The target is a glyoxalase/fosfomycin resistance/dioxygenase domain-containing protein from Holdemania: MQSMVVFYQCRSLAATDAFYIQQLGLKLWHIQNGCHIYDSGYGYLGFVETDHFELPAYSCISFNCENCAEVDRLYETFKGTEGVRAPQRHPQFAVYSFFIQDPDGYTVEFQKILEEGEQ

The starting design is an 87-residue minibinder: GTIFVDLKDVVKDPKKLTEEQIEKIAELVKKELKKDIKDVELVEAVYAHIPIYGKERNYLSLTYLVNGEELEVAIVDLDDLKEVSVN

The predicted pose of the binder on its target:
């Protein structure tokens, strides 16, 4: 095995491109009929356009940040969007993160996994 | 990056682009890209007119094969025709 792709469904590849490419800066890696695959830096995210979209009961696409400052900078880009709250230290996990929704309502997290002494 | 492409005369209703309007937009974007790029070929156009994020938003995503080797995506915000995002 060389790499992996995690596939999701979406309502519109144009909206998905606007979010993952324009807003997040991912590269379009591969296209197929009705399917875009983005290079996330450590793996691939694939989206398949469908007329019968159903959002899964739970999903989380989590991007690892280099440090807490990067989490804060990303938050500044998305603050003011409805439902987006400031980054927080998670009570159960050693992470500093915030959440947004992609165009279809998938949960997207930007996190820094805290090292010993950062908690 | 960004490029400037004047689309005001082509985009009459962001919610109702025809195939002819999409083709015209793709050619105008291609023409602008070719100012700095030798070979540009449109390989896909994807149009969305569905409300997302609780707001009415319309996008056209144009995927080009550049110099026979790389994919570049031009994203047109049809509700704000100031600039075209190119990645």
């Amino acid at each position: 095995m060389q790499s992996m792709v995690v596939f999701y469904q979406c309502r519109s590849l144009a909206a998905t491109d606007a979010f993952y490419i324009q807003q997040l800066g991912l590269k379009l890696w591969h296209i197929q009929n009705g399917c875009h695959i983005y290079d996330s830096g450590y793996g691939y995210l694939g989206f398949v356009e469908t007329d019968h979209f159903e959002l899964p009961a739970y999903s989380c696409i989590s991007f690892n940040c280099e440090n807490c400052a990067e989490v804060d900078r990303l938050y500044e880009t998305f603050k003011g969007t409805e439902g987006v709250r400031a980054p927080q230290r998670h009570p159960q996990f050693a992470v500093y993160s915030f959440f947004i929704q992609d165009p279809d309502g998938y949960t997207v997290e930007f996190q820094k996994i805290l090292e010993e002494g950062e908690q | 990056g960004t490029i400037f492409v004047d689309l005001k005369d082509v985009v009459k209703d962001p919610k109702k682009l025809t195939e002819e309007q999409i083709e015209k937009i793709a050619e105008l974007v291609k023409k602008e890209l070719k100012k700095d790029i030798k070979d540009v070929e449109l390989v896909e156009a994807v149009y969305a007119h569905i409300p997302i994020y609780g707001k009415e938003r319309n996008y056209l995503s144009l995927t080009y094969l550049v110099n026979g080797e790389e994919l570049e995506v031009a994203i047109v915000d049809l509700d704000d025709l100031k600039e075209v995002s190119v990645n």

The binder's strands lie across a helical stretch of the target that includes Leu13, Ala14, Asp17 and Ile21, and reach target strand residues Leu28 and His36. All structures and binding effects here are model predictions, so experiments might show otherwise. Each mutant is made from the template, the best design so far.

What follows from histidine in place of Tyr47, which grazes target Ala14, and valine in place of Asn87, which rests on target Ile21? Predicted binding is weaker. No reliable pose emerges to explain why.

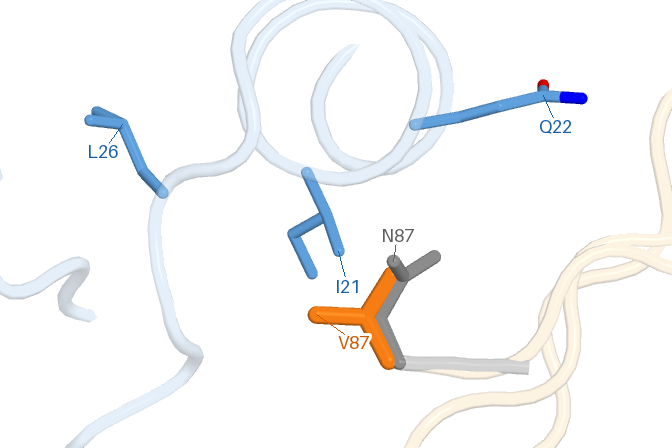
Valine (orange) in place of Asn87 (gray), with target Ile21, Gln22 and Leu26 (blue). In every panel, a dashed line is a polar contact in that particular model; the description keeps to bonds found in a majority of the models.

How about threonine in place of Val43, which brushes target Ile31, and tyrosine in place of Val73, which meets target Ile21 and Leu28? This mutant underperforms in silico, and its placement is uncertain. Tyrosine may be too bulky for that hydrophobic patch.

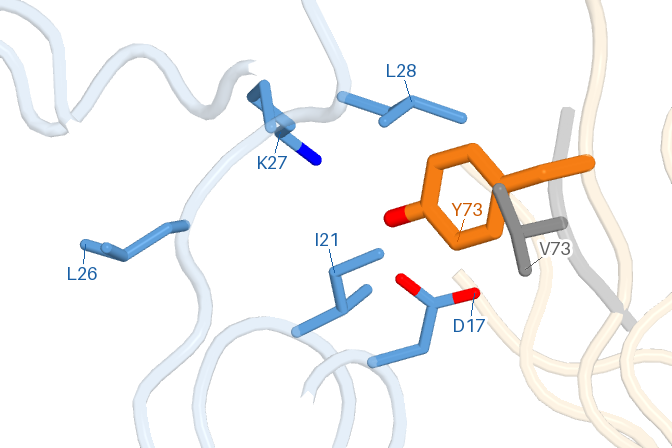
Tyrosine in place of Val73, with target Ile21 and Leu28.

What happens with isoleucine in place of Val46, against target Leu13 and Ala14, and glutamate in place of Pro51, which has no lasting contact? The mutant is superior by the score and becomes the template. Ile46 keeps both partners, while Glu51 skims target Pro103. Either fuller packing or a strand freed of proline could contribute.

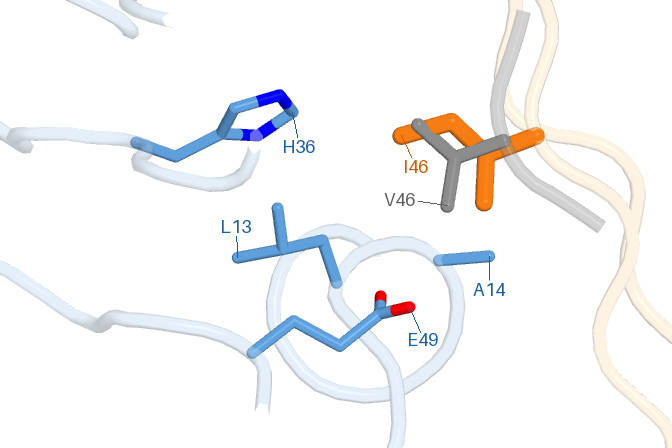
Isoleucine in place of Val46, with target Leu13 and Ala14.

What about arginine in place of Tyr47, lightly touching target Ser12 and Ala14, and aspartate in place of Leu71, lying on target Leu28 and His30? Predicted binding is far weaker, with no dependable pose. Putting a charge against the target's leucine is probably costly.

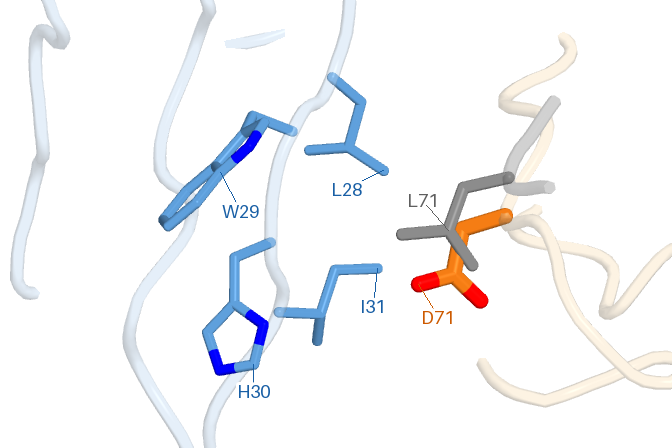
Aspartate in place of Leu71, with target Leu28 and His30.

Binder Glu44 hydrogen-bonds to target His36 and leans on it, while binder Tyr53 now touches target Thr81. What does alanine in place of Glu44 do, alongside methionine in place of Tyr53? The pair greatly underperforms in silico and cannot be placed reliably. The missing carboxylate is one plausible cause.

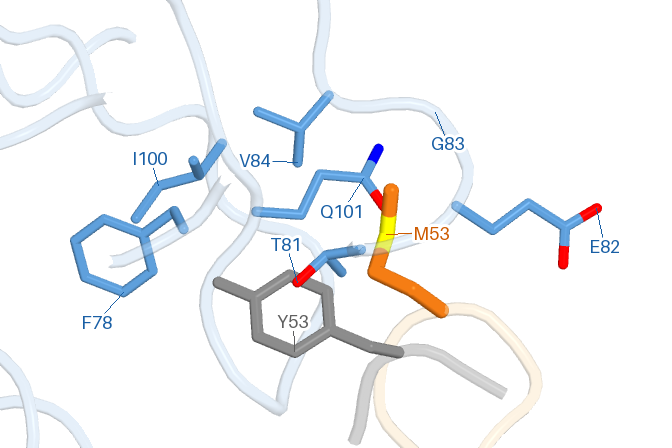
Methionine in place of Tyr53, with target Thr81 and Gln101.

What comes of leucine in place of both Ile46 (on target Leu13 and Ala14) and Val73 (on target Ile21 and Leu28), plus tyrosine in place of Ser85 (on target Gln22)? Predicted binding is about the same, so the template stays. Those contacts persist, Leu73 adds target Asp17 and Tyr85 adds target Ile21, showing that extra contacts need not pay.

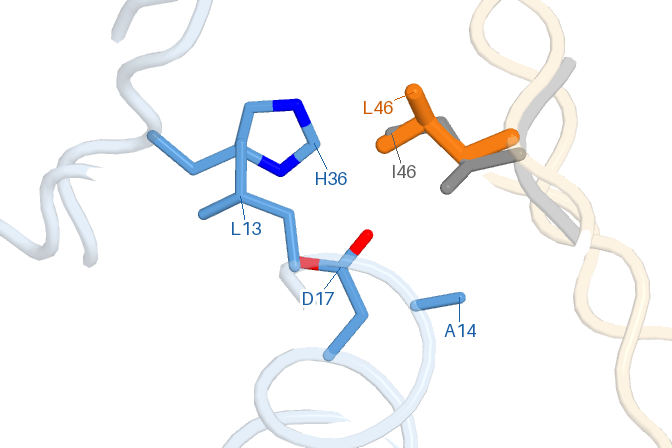
Leucine in place of Ile46, with target Leu13 and Ala14.

How does the binder fare with isoleucine in place of Glu44, the partner of target His36, and aspartate in place of Glu72, which has no stable contact? It is far inferior by the score and lacks a convincing pose. Isoleucine's side chain cannot hydrogen-bond to histidine, which may be why.

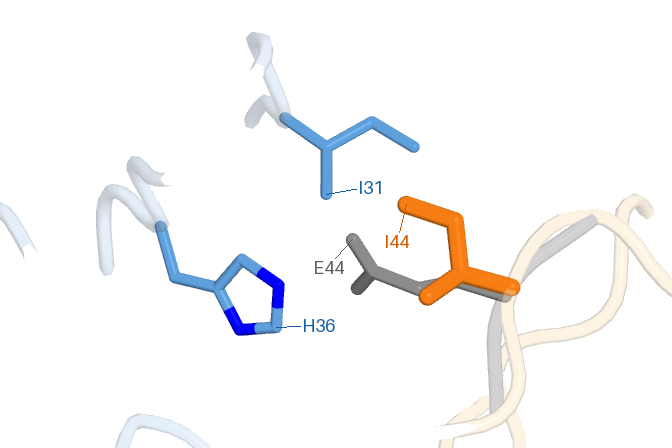
Isoleucine in place of Glu44, with target Ile31 and His36.

Binder Ile52 touches target Pro103, while binder Val73 and Asn87 share target Ile21. What of methionine in place of both Ile52 and Asn87, with tyrosine in place of Val73? Predicted binding is much weaker and the pose unresolved. Crowding by tyrosine is again a suspect, though it is not tested alone.

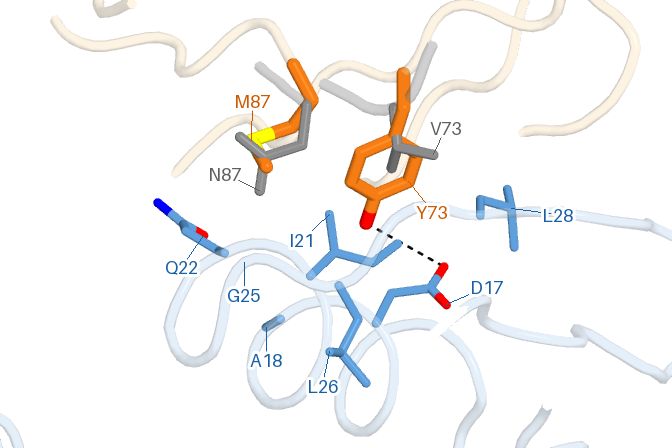
Tyrosine in place of Val73 and methionine in place of Asn87, with target Ile21 and Leu28.

What results from tryptophan in place of Ile52 (on target Pro103), lysine in place of Ser61 (hydrogen-bonded to target Asp17) and asparagine in place of Leu71 (on target Leu28 and His30)? In silico, the mutant underperforms heavily, with no trustworthy pose. Lysine complements aspartate's charge but may not fit where serine does.

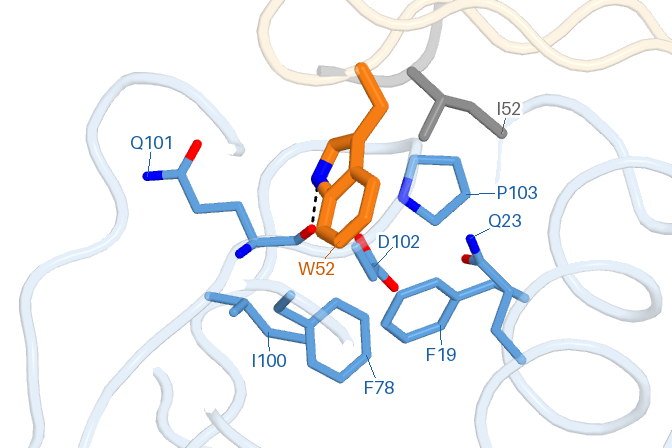
Tryptophan in place of Ile52, with target Phe19 and Pro103.

Binder Ile46 and Ala48 both meet target Ala14, whereas binder His49 has no regular contact. What happens with threonine in place of Ile46, glycine in place of Ala48 and asparagine in place of His49? Predicted binding is far stronger, making this the template. Thr46 holds target Leu13 and Ala14, and Gly48 and Asn49 graze target Ser12. Binder Ile50 gains target Arg11 and Pro103, and binder Glu51 forms a backbone hydrogen bond to that arginine. The strand may be seated better, though no single substitution can be credited.

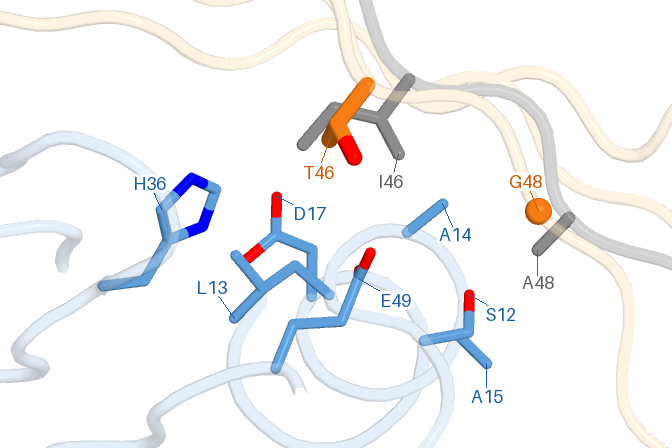
Threonine in place of Ile46 and glycine in place of Ala48, with target Ser12, Leu13 and Ala14.

How about tyrosine in place of Glu44, bonded to target His36, and histidine in place of Asn49, just reaching target Ser12? By the score, this is far inferior. His49 still grazes the serine, and Tyr44 lies against target Ile31 and His36 without the hydrogen bond, suggesting that packing cannot replace it.

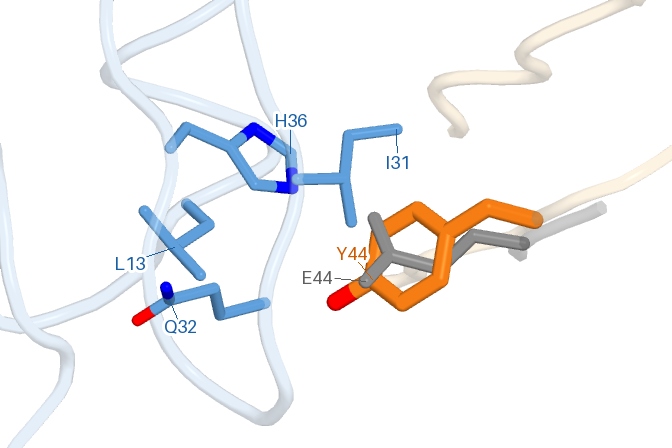
Tyrosine in place of Glu44, with target Ile31 and His36.

What follows from serine in place of Thr46, on target Leu13 and Ala14, and proline in place of Glu51, backbone-bonded to target Arg11? The mutant underperforms in silico. Ser46 hydrogen-bonds to the backbone of target Ala14 but leaves the leucine, and proline, which has no amide hydrogen, loses the bond to the arginine. Either loss could matter.

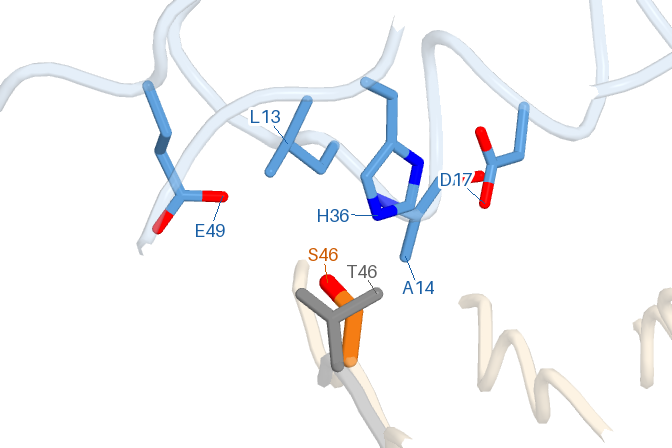
Serine in place of Thr46, with target Leu13 and Ala14.

And if proline in place of Glu51 comes with alanine in place of Gly48 (brushing target Ser12 and Ala14) and valine in place of Thr63 (on target Leu28)? Predicted binding is far weaker. Ala48 and Val63 keep those contacts, but the bond to target Arg11 disappears and binder Ile50 leaves target Pro103, casting suspicion on proline.

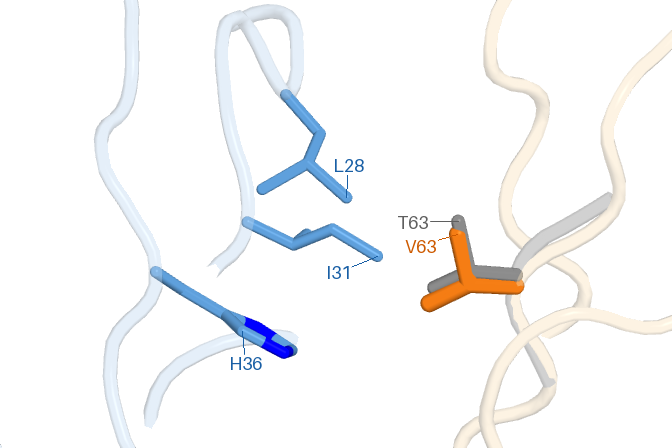
Valine in place of Thr63, with target Leu28, Ile31 and His36.

What about histidine in place of Glu44, at target His36, and lysine in place of Thr46, at target Leu13 and Ala14? The mutant is greatly inferior by the score. Yet His44 retains the hydrogen bond, and Lys46 adds a salt bridge to target Glu49. The contacts do not explain this result.

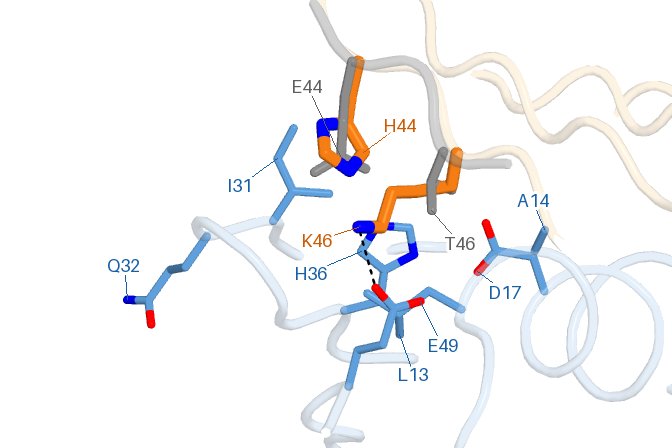
Lysine in place of Thr46 and histidine in place of Glu44, with target His36 and Glu49.

Binder Tyr47 and Leu60 only skim target Ala14. What does phenylalanine in place of Tyr47 do, together with glutamate in place of Leu60? Predicted binding is much weaker, with no reliable pose. The new charge might disturb the binder's own fold.

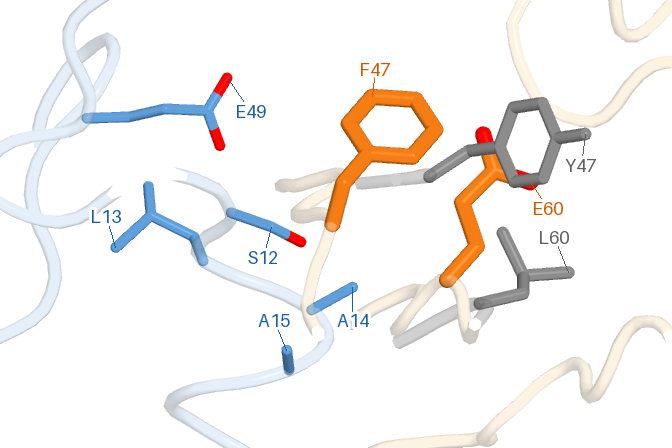
Phenylalanine in place of Tyr47 and glutamate in place of Leu60, overlaid on the earlier pose, with target Ala14.

What comes of alanine in place of Gly48, grazing target Ser12 and Ala14, and lysine in place of Arg57, which lacks a lasting contact? This mutant outperforms the template in silico and replaces it. Ala48 rests on target Ala14, while Lys57 finds no steady partner. Binder Ile50 trades target Pro103 for Ser12, and binder Tyr53 trades target Thr81 for Gln101. The restored methyl may improve the fit, though lysine could contribute.

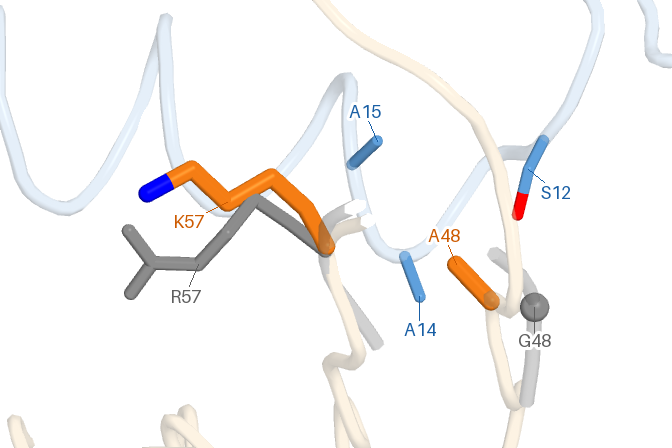
Alanine in place of Gly48 and lysine in place of Arg57, with target Ser12, Ala14 and Ala15.

What of leucine in place of Ile50, on target Arg11, Ser12 and Ala15, and aspartate in place of Ser61, bonded to target Asp17? The pair is far inferior by the score, its placement uncertain. Repulsion between the aspartates is a likely factor.

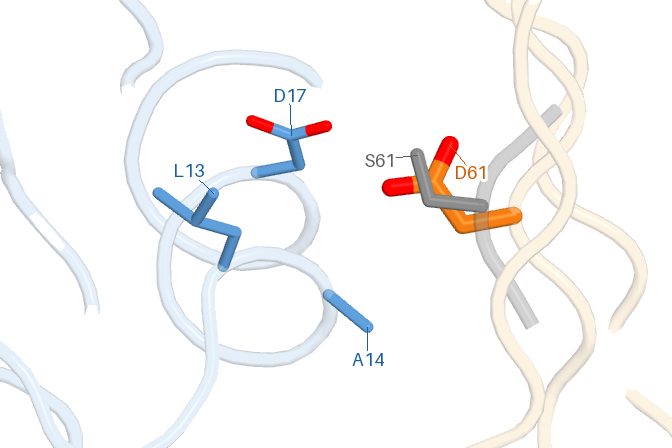
Aspartate in place of Ser61, with target Ala14 and Asp17.

What happens with methionine in place of Tyr53, hydrogen-bonded to the backbone of target Gln101 and Asp102, and leucine in place of Val73, on target Ile21 and Leu28? Predicted binding is far weaker. The binder shifts: Met53 meets target Thr77 and Thr81, Leu73 meets target Leu28 and His36, and binder Glu44 loses that histidine. Since Leu73 is tolerated in an earlier mutant, losing the tyrosine seems the likelier cause.

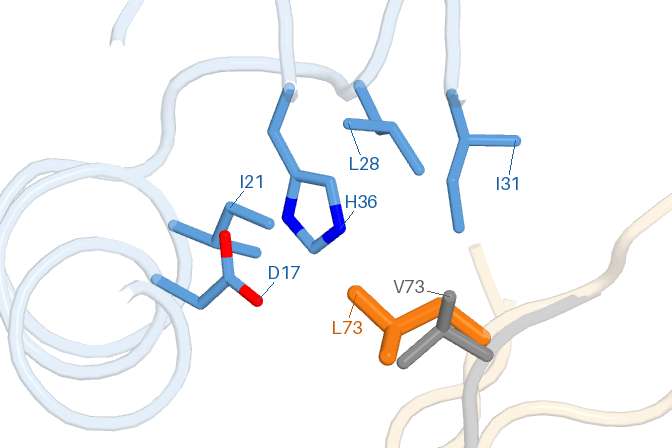
Leucine in place of Val73, with the old binder overlaid on the new pose beside target Leu28 and His36.

The best design overall carries Thr46, Asn49, Glu51 and Lys57, with a confidently modelled interface and far stronger predicted binding than the start: GTIFVDLKDVVKDPKKLTEEQIEKIAELVKKELKKDIKDVELVEATYANIEIYGKEKNYLSLTYLVNGEELEVAIVDLDDLKEVSVN

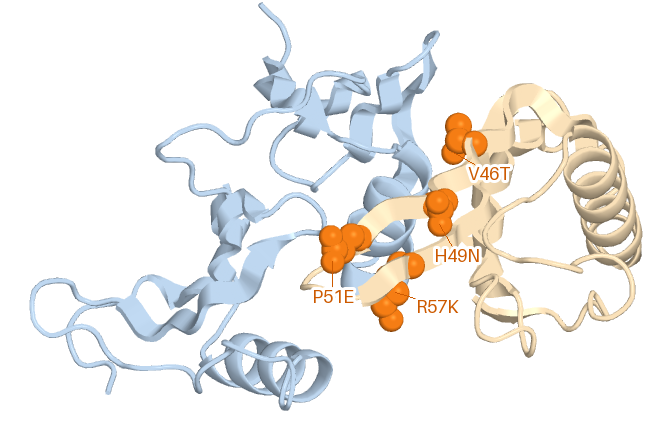
The final complex, with the target pale blue, the binder pale orange and side chains that differ from the start as orange spheres.

Although substitutions are only tested in groups, the predictions favor compact binder side chains against the target's helix: Thr46 and Ala48 at target Ala14, and Ser61 bonding to target Asp17. They also favor aliphatic binder Leu71, Val73 and Ile75 over the patch around target Ile21 and Leu28, with binder Ile50 and Ile52 against the target's loops. Hydrogen bonds appear to secure the edges, from binder Glu44 to target His36, the binder's Glu51 backbone to target Arg11, and binder Tyr53 to the backbone of target Gln101 and Asp102. In the binder, the predictions argue against replacing Glu44 or Tyr53, and against proline at 51, charge at 61, polar residues at 71 and tyrosine at 73.